# Nanobody mutations against a carrier domain-containing protein

The target is a carrier domain-containing protein from Gammaproteobacteria.

Target sequence: MDTSVNAFDELCEWLRVKVKWPEKIPIELNLIEHKVVNSLIFVEFLLMLEEAIGQEIEVDESLQLKVSSLRAVKDNFFT

Starting nanobody binder, numbered sequentially: QVQLVESGGGLVQPGRSLRLSCAASGYLSPGSLIAWYRQAPGKQRELVASIWGPDMADYADSVKGRFTISRDNGKNTVYLQMNSLKPEDTAVYYCNVVGSSYWGQGTQVTVSS

Backbone model:
């Protein structure tokens, strides 16, 4: 699976379409606090993320923080 | 990886309730994302409800207002309270920790008059 900026950008576009955001989602926006993404969408998002990075994601107490914004996703899962 | 085992299914009349249980075979992280799915004969498995951590719960439109997902971390168990059951809710119900490849055998719910 491709861990490049292209893979991250594709994931961001998938999310934008999924939540019907009118433009690019601001990378610093807290996705959970502003209810941009609910837990049902996160189920799909995490599966998409695993596919994009080609690795299983550890489900632990820190996971919400690691995916709380697109910035956090990029920093924690993409090079 | 933790194994989740489903129970609580049965045959009930429309309008009645059932409570499904999803019991973990080991430590279930309080921060985990747990989802309930269902699969009716000849259909694809569909996401029904999810809970992330203690209280971030969400539902598919088809069950919103009728189903409630909850978790009891002290008992390593996640529940699906299903009220006002309809024949369309007939399916095998599965729970899964998101990211896990483990799937239990599920629990059958049949809603029929």
């Amino acid at each position: 699976m491709d861990t490049s900026v292209n893979a991250f950008d594709e994931l961001c576009e998938w999310l934008r379409v999924k939540v019907k955001w009118p433009e690019k989602i601001p990378i610093e926006l807290n996705l959970i606090e502003h209810k941009v993404v609910n837990s049902l969408i996160f189920v799909e998002f995490l599966l998409m993320l695993e596919e994009a990075i080609g690795q299983e994601i550890e489900v632990d107490e820190s996971l919400q923080l690691k995916v709380s914004s697109l910035r956090a996703v990029k920093d924690n899962f993409f090079t | 990886q933790v194994q989740l085992v489903e129970s609580g299914g049965g045959l009930v009349q429309p309008g009645r309730s059932l409570r499904l249980s999803c019991a973990a075979s080991g430590y279930l992280s309080p921060g985990s994302l747990i989802a309930w799915y269902r699969q009716a004969p000849g259909k694809q498995r569909e996401l029904v409800a999810s809970i992330w951590g203690p209280d971030m719960a969400d539902y598919a439109d088809s069950v919103k207002g009728r189903f409630t997902i909850s978790r009891d971390n002290g008992k390593n168990t996640v529940y699906l309270q299903m009220n006002s059951l309809k024949p369309e809710d007939t399916a095998v119900y599965y729970c899964n920790v998101v990211g896990s490849s483990y799937w239990g055998q599920g629990t059958q719910v049949t809603v029929s008059s």

Every structure and binding outcome here is computed, not measured.

## 1. Positions 58 and 99

Which way does binding move with D to Q at position 58 and G to D at position 99? Sharply downward, the prediction says, so the starting design remains the reference.

In the binder's CDR2, D58 touches target N38, S39 and L40 and hydrogen-bonds to the side chain and backbone of S39. G99, in CDR3, grazes target E50. The mutant has no reliable docking. Broken hydrogen bonds or repulsion from E50 could be responsible.

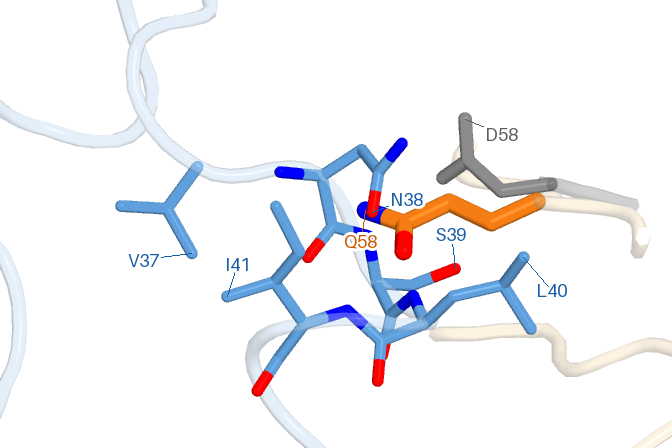
D to Q at position 58, overlaid on the earlier pose beside target N38, S39 and L40, with the old side chain gray, the new one orange and the target blue. Here and below, any dashes link polar atoms that lie close in one sampled model; a bond that most other predictions lack is treated as absent in the text.

## 2. Position 98

What happens to affinity with V to P at position 98? Predicted affinity falls, and V stays.

This CDR3 valine rests against V43 and L46 on a target helix. Proline keeps only V43, suggesting that the position needs to cover more of this hydrophobic surface.

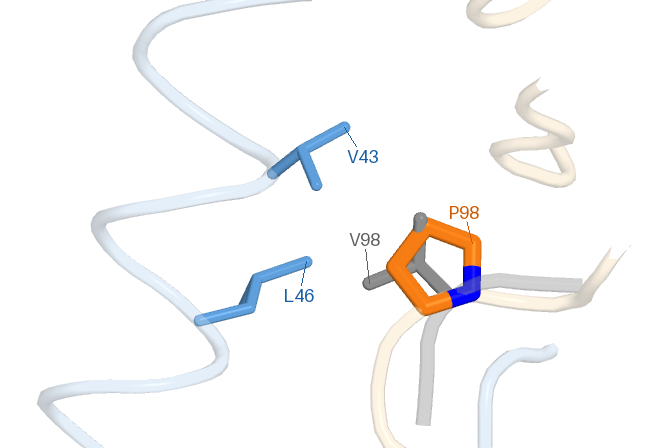
V to P at position 98, with target V43 and L46.

## 3. Position 58

How should D to E at position 58 compare with the reference? Binding is likely much impaired, so the mutation is dropped.

The mutant cannot be placed with confidence. Glutamate preserves the charge, but its extra methylene probably pushes the carboxylate out of register with target S39.

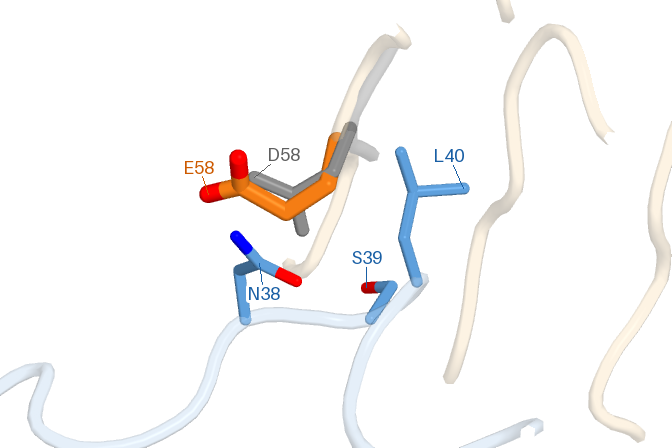
D to E at position 58, with target N38, S39 and L40.

## 4. Position 58

Is binding lower or higher after D to N at position 58? Far lower in the prediction, and D stays.

Again, no dependable pose emerges. Asparagine matches aspartate's size, but it is neutral and replaces an accepting oxygen with a donor group. The site around target S39 appears sensitive to both length and chemistry.

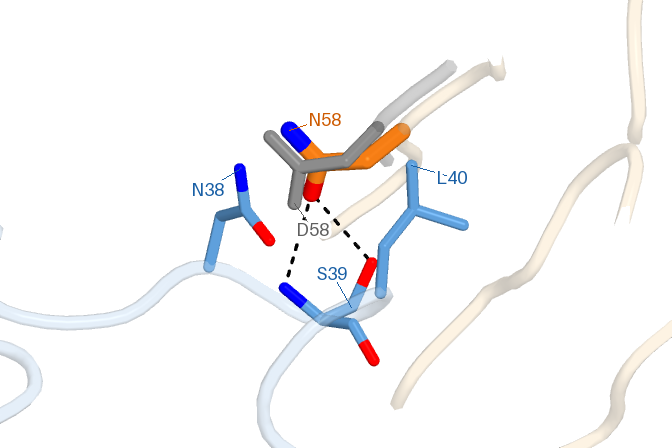
D to N at position 58, with target N38, S39 and L40.

## 5. Position 100

Is S to N at position 100 likely to make the binder stickier? Yes, it is predicted to, and this mutant becomes the reference.

Neither residue at this CDR3 position holds a steady target contact. Elsewhere, binder W52 gains a backbone hydrogen bond to target Q64, while binder S50 and M56 lose theirs to target S39. These shifts do not clearly explain the gain.

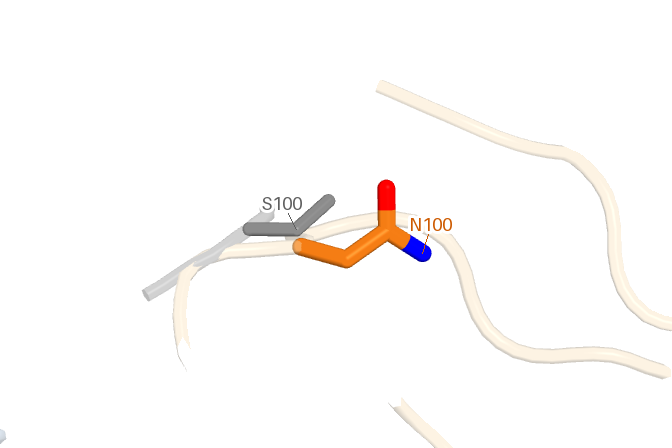
S to N at position 100, with no target residue near enough to draw.

## 6. Position 33

Keep or cut L to P at position 33? Cut, since modelled binding worsens.

In CDR1, L33 lies against target F42 and V43, whereas proline meets target L63 instead. New contacts appear elsewhere, but binder W52 loses its hydrogen bond to target Q64, and binder M56 leaves target I32. The short, rigid ring may seat the binder less well.

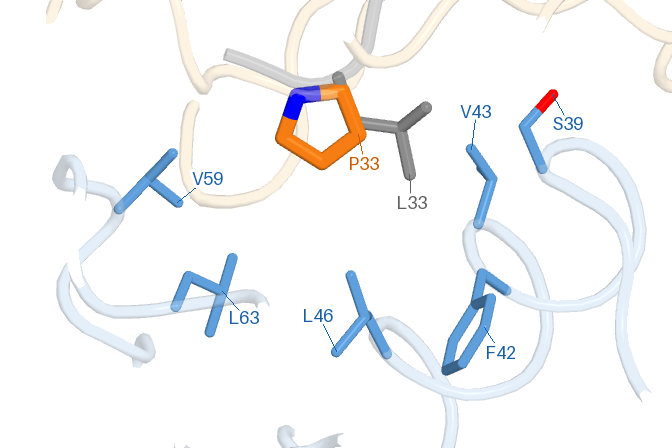
L to P at position 33, with target F42, V43 and L63 among the residues shown.

## 7. Position 59

In which direction does Y to A at position 59 shift binding? Upward, by prediction, making this the new reference.

Both CDR2 residues only brush target L40. Binder S50 regains its backbone hydrogen bond to target S39 but stops nestling against L40, and binder D58 sits less snugly on S39 while keeping its hydrogen bonds. Removing the ring may let the neighboring residues settle differently.

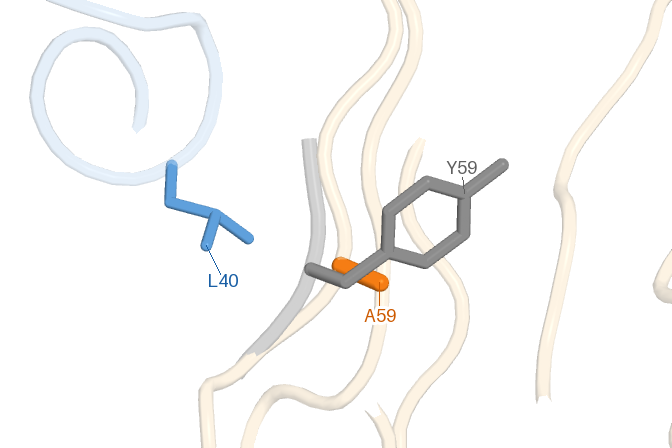
Y to A at position 59, with target L40.

## 8. Position 30

How does affinity respond to P to F at position 30? Computed affinity holds about steady, and the reference stands.

Either CDR1 residue only skims target E61, so the aromatic ring apparently finds nothing to bury itself against.

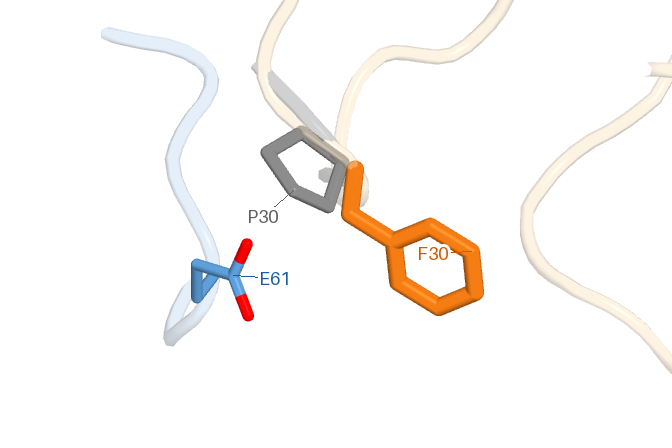
P to F at position 30, with target E61.

## 9. Positions 31 and 58

What should we expect from G to H at position 31 with D to G at position 58? Binding is likely impaired, so neither is kept.

In CDR1, G31 grazes target V59 and D60, while histidine leans on target E61. G58 has only a backbone hydrogen bond to target S39, giving up aspartate's side-chain bonds and its contacts with N38 and L40. Binder L33 also loses target F42. The missing carboxylate is a plausible cause, though it is not isolated here.

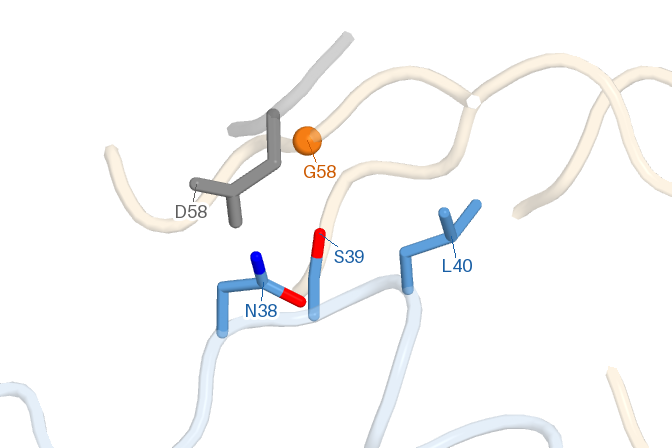
D to G at position 58, with target N38, S39 and L40.

## 10. Positions 29 and 57

Does binding end up higher or lower with S to L at position 29 and A to R at position 57? Lower, as modelled, and both are discarded.

CDR1's S29 lightly touches target D60 and E61, while leucine settles against target V59. In CDR2, position 57 stays at the fringe of target S39. The contacts do not explain the loss.

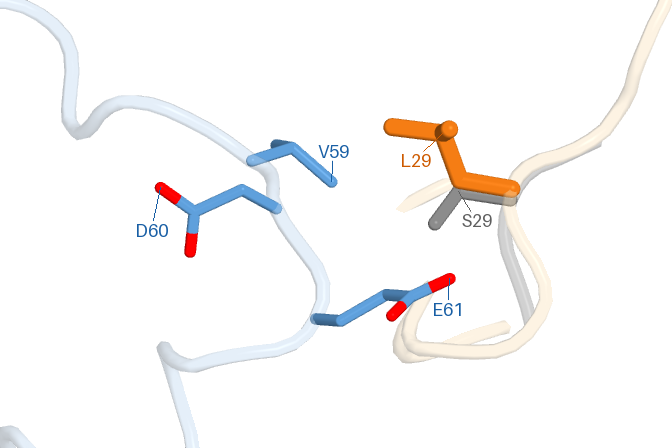
S to L at position 29, with target V59, D60 and E61.

## 11. Positions 30 and 98

Do P to D at position 30 and V to F at position 98 make a stickier binder? Likely yes, and both enter the reference.

Position 30 still just skims target E61. F98 gives up valine's contact with target V43, keeps L46 and reaches L47, E50 and V59. A broad ring plausibly suits this largely hydrophobic patch, although the two mutations' contributions cannot be separated.

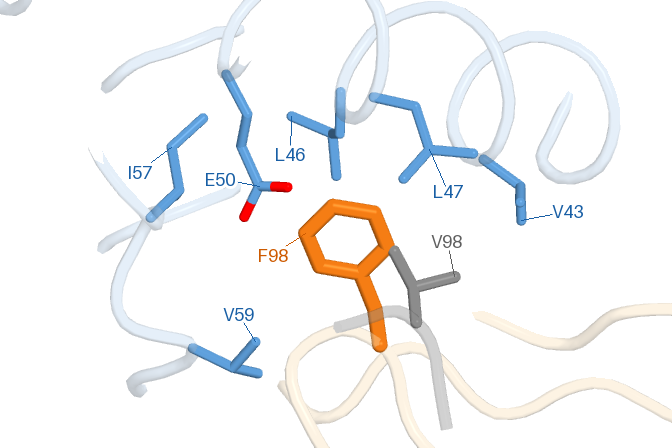
V to F at position 98, with target V43, L46, L47, E50, I57 and V59.

## 12. Positions 51 and 58

What is the call on I to H at position 51 with D to W at position 58? Cut both, as predicted binding is far worse.

CDR2's I51 has only marginal contact with target S39, whereas D58 hydrogen-bonds to it. The mutant finds no convincing pose. Tryptophan may crowd the site while removing those bonds, and histidine could also disturb the binder's fold.

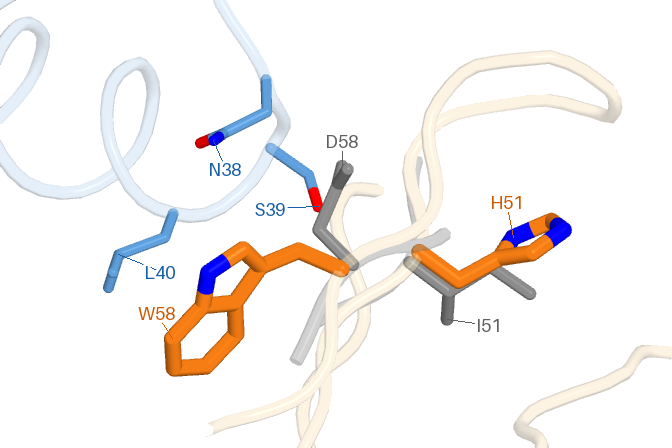
D to W at position 58 and I to H at position 51, with target N38, S39 and L40.

## 13. Positions 59 and 99

Where does binding go with A to I at position 59 and G to Y at position 99? Downward in the calculation, leaving the reference unchanged.

Position 59 still only brushes target L40. G99 grazes target V59, while tyrosine presses against target E50, and binder M56 loses target N38. Added bulk at either position may be unwelcome.

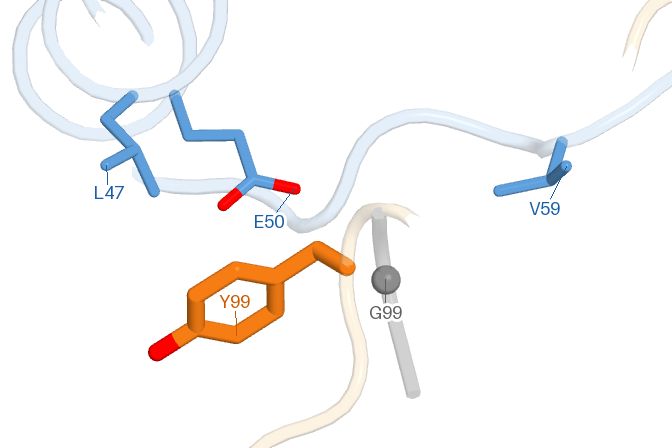
G to Y at position 99, with target L47, E50 and V59.

## 14. Position 27

What does Y to F at position 27 do to affinity? Predicted affinity is about the same, so Y stays.

Without its hydroxyl, this CDR1 residue loses a faint contact with target E61, and binder M56 slips away from target N38. Neither contact seems essential.

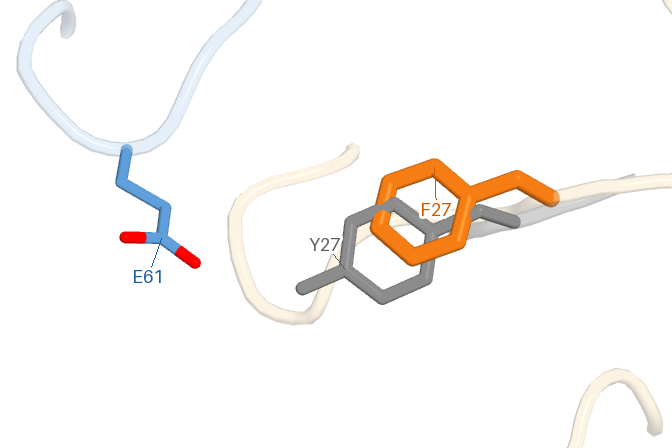
Y to F at position 27, with target E61.

## 15. Positions 31 and 50

How should G to A at position 31 with S to A at position 50 fare against the reference? Binding is likely improved, and both are carried forward.

A31 turns a glancing approach into close contact with target D60 and E61. In CDR2, A50 loses serine's side-chain hydrogen bonds to target S39 and L40, but keeps the backbone bond to S39 and fits against both residues. Binder D58 adds a backbone hydrogen bond to S39. Closer packing from either methyl group may outweigh the lost polar contacts.

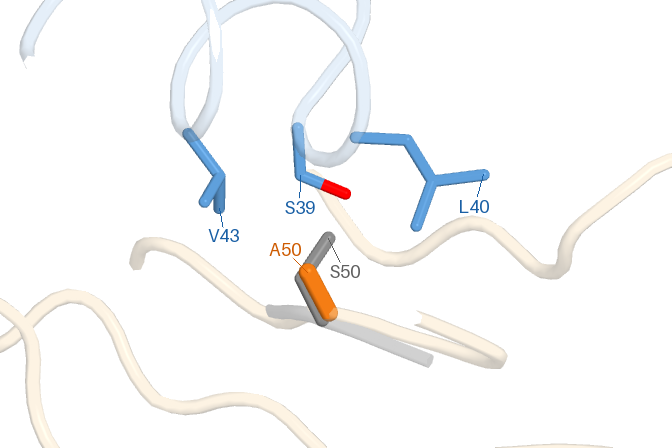
S to A at position 50, with target S39, L40 and V43.

## 16. Positions 57 and 98

Is binding higher or lower after A to G at position 57 and F to S at position 98? It is predicted to be lower, and neither is kept.

Position 57 remains peripheral to target S39. S98 only grazes target L46 and V59 and loses L47 and E50, while binder S29 gains a hydrogen bond to target E61. Lost hydrophobic coverage probably matters, though glycine could also loosen CDR2.

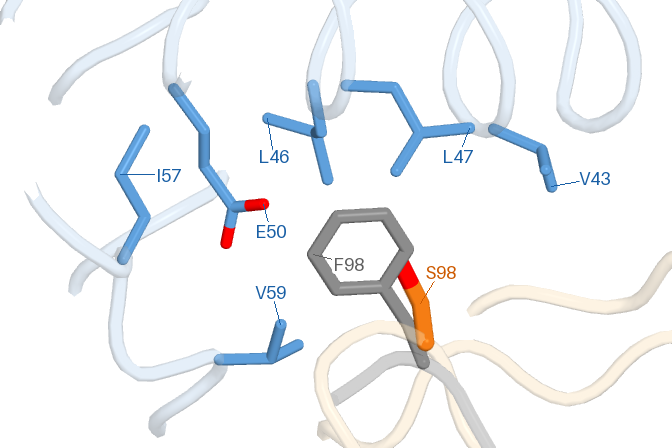
F to S at position 98, with target V43, L46, L47, E50, I57 and V59.

## What the predictions favor

The best design is mutant 15, which carries D30, A31, A50, A59, F98 and N100. It has a confidently modelled interface and is predicted to bind far better than the start.

Final sequence: QVQLVESGGGLVQPGRSLRLSCAASGYLSDASLIAWYRQAPGKQRELVAAIWGPDMADAADSVKGRFTISRDNGKNTVYLQMNSLKPEDTAVYYCNVFGNSYWGQGTQVTVSS

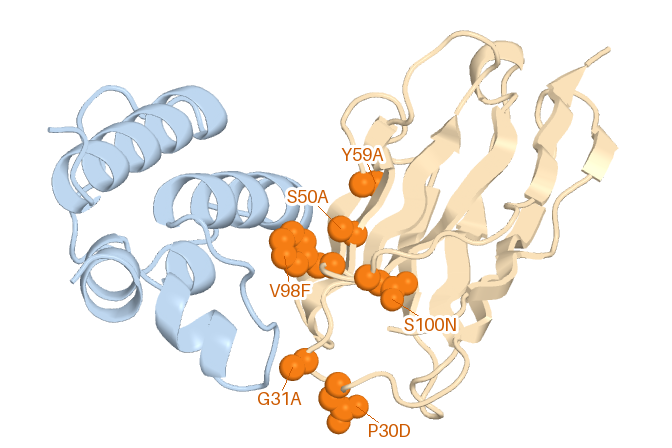
The final complex, with the target pale blue, the binder pale orange and side chains that differ from the start as orange spheres.

The predictions favor a precise polar anchor surrounded by hydrophobic contacts. The anchor is binder D58, hydrogen-bonded to target S39. Every mutant that replaces it fares worse, even with E or N alone.

The target's hydrophobic surface appears to suit binder F98 against L46, L47 and V59, binder L33 against V43, and the framework's L47 against L40 and V43. Binder W52 covers target F42, L46, V59, L63, Q64 and V67, while binder M56 meets I32, N38, S39 and F42. Binder positions 47, 52 and 56 are never varied, so their preferences are untested.

Small alanines are favored at binder positions 31 and 50, as a pair, and at 59. N is favored at 100, for unclear reasons. The predictions argue against replacing D58, placing proline at 33 or 98, or shrinking F98. More tentatively, since the evidence comes from paired mutations, they also discourage replacing G99.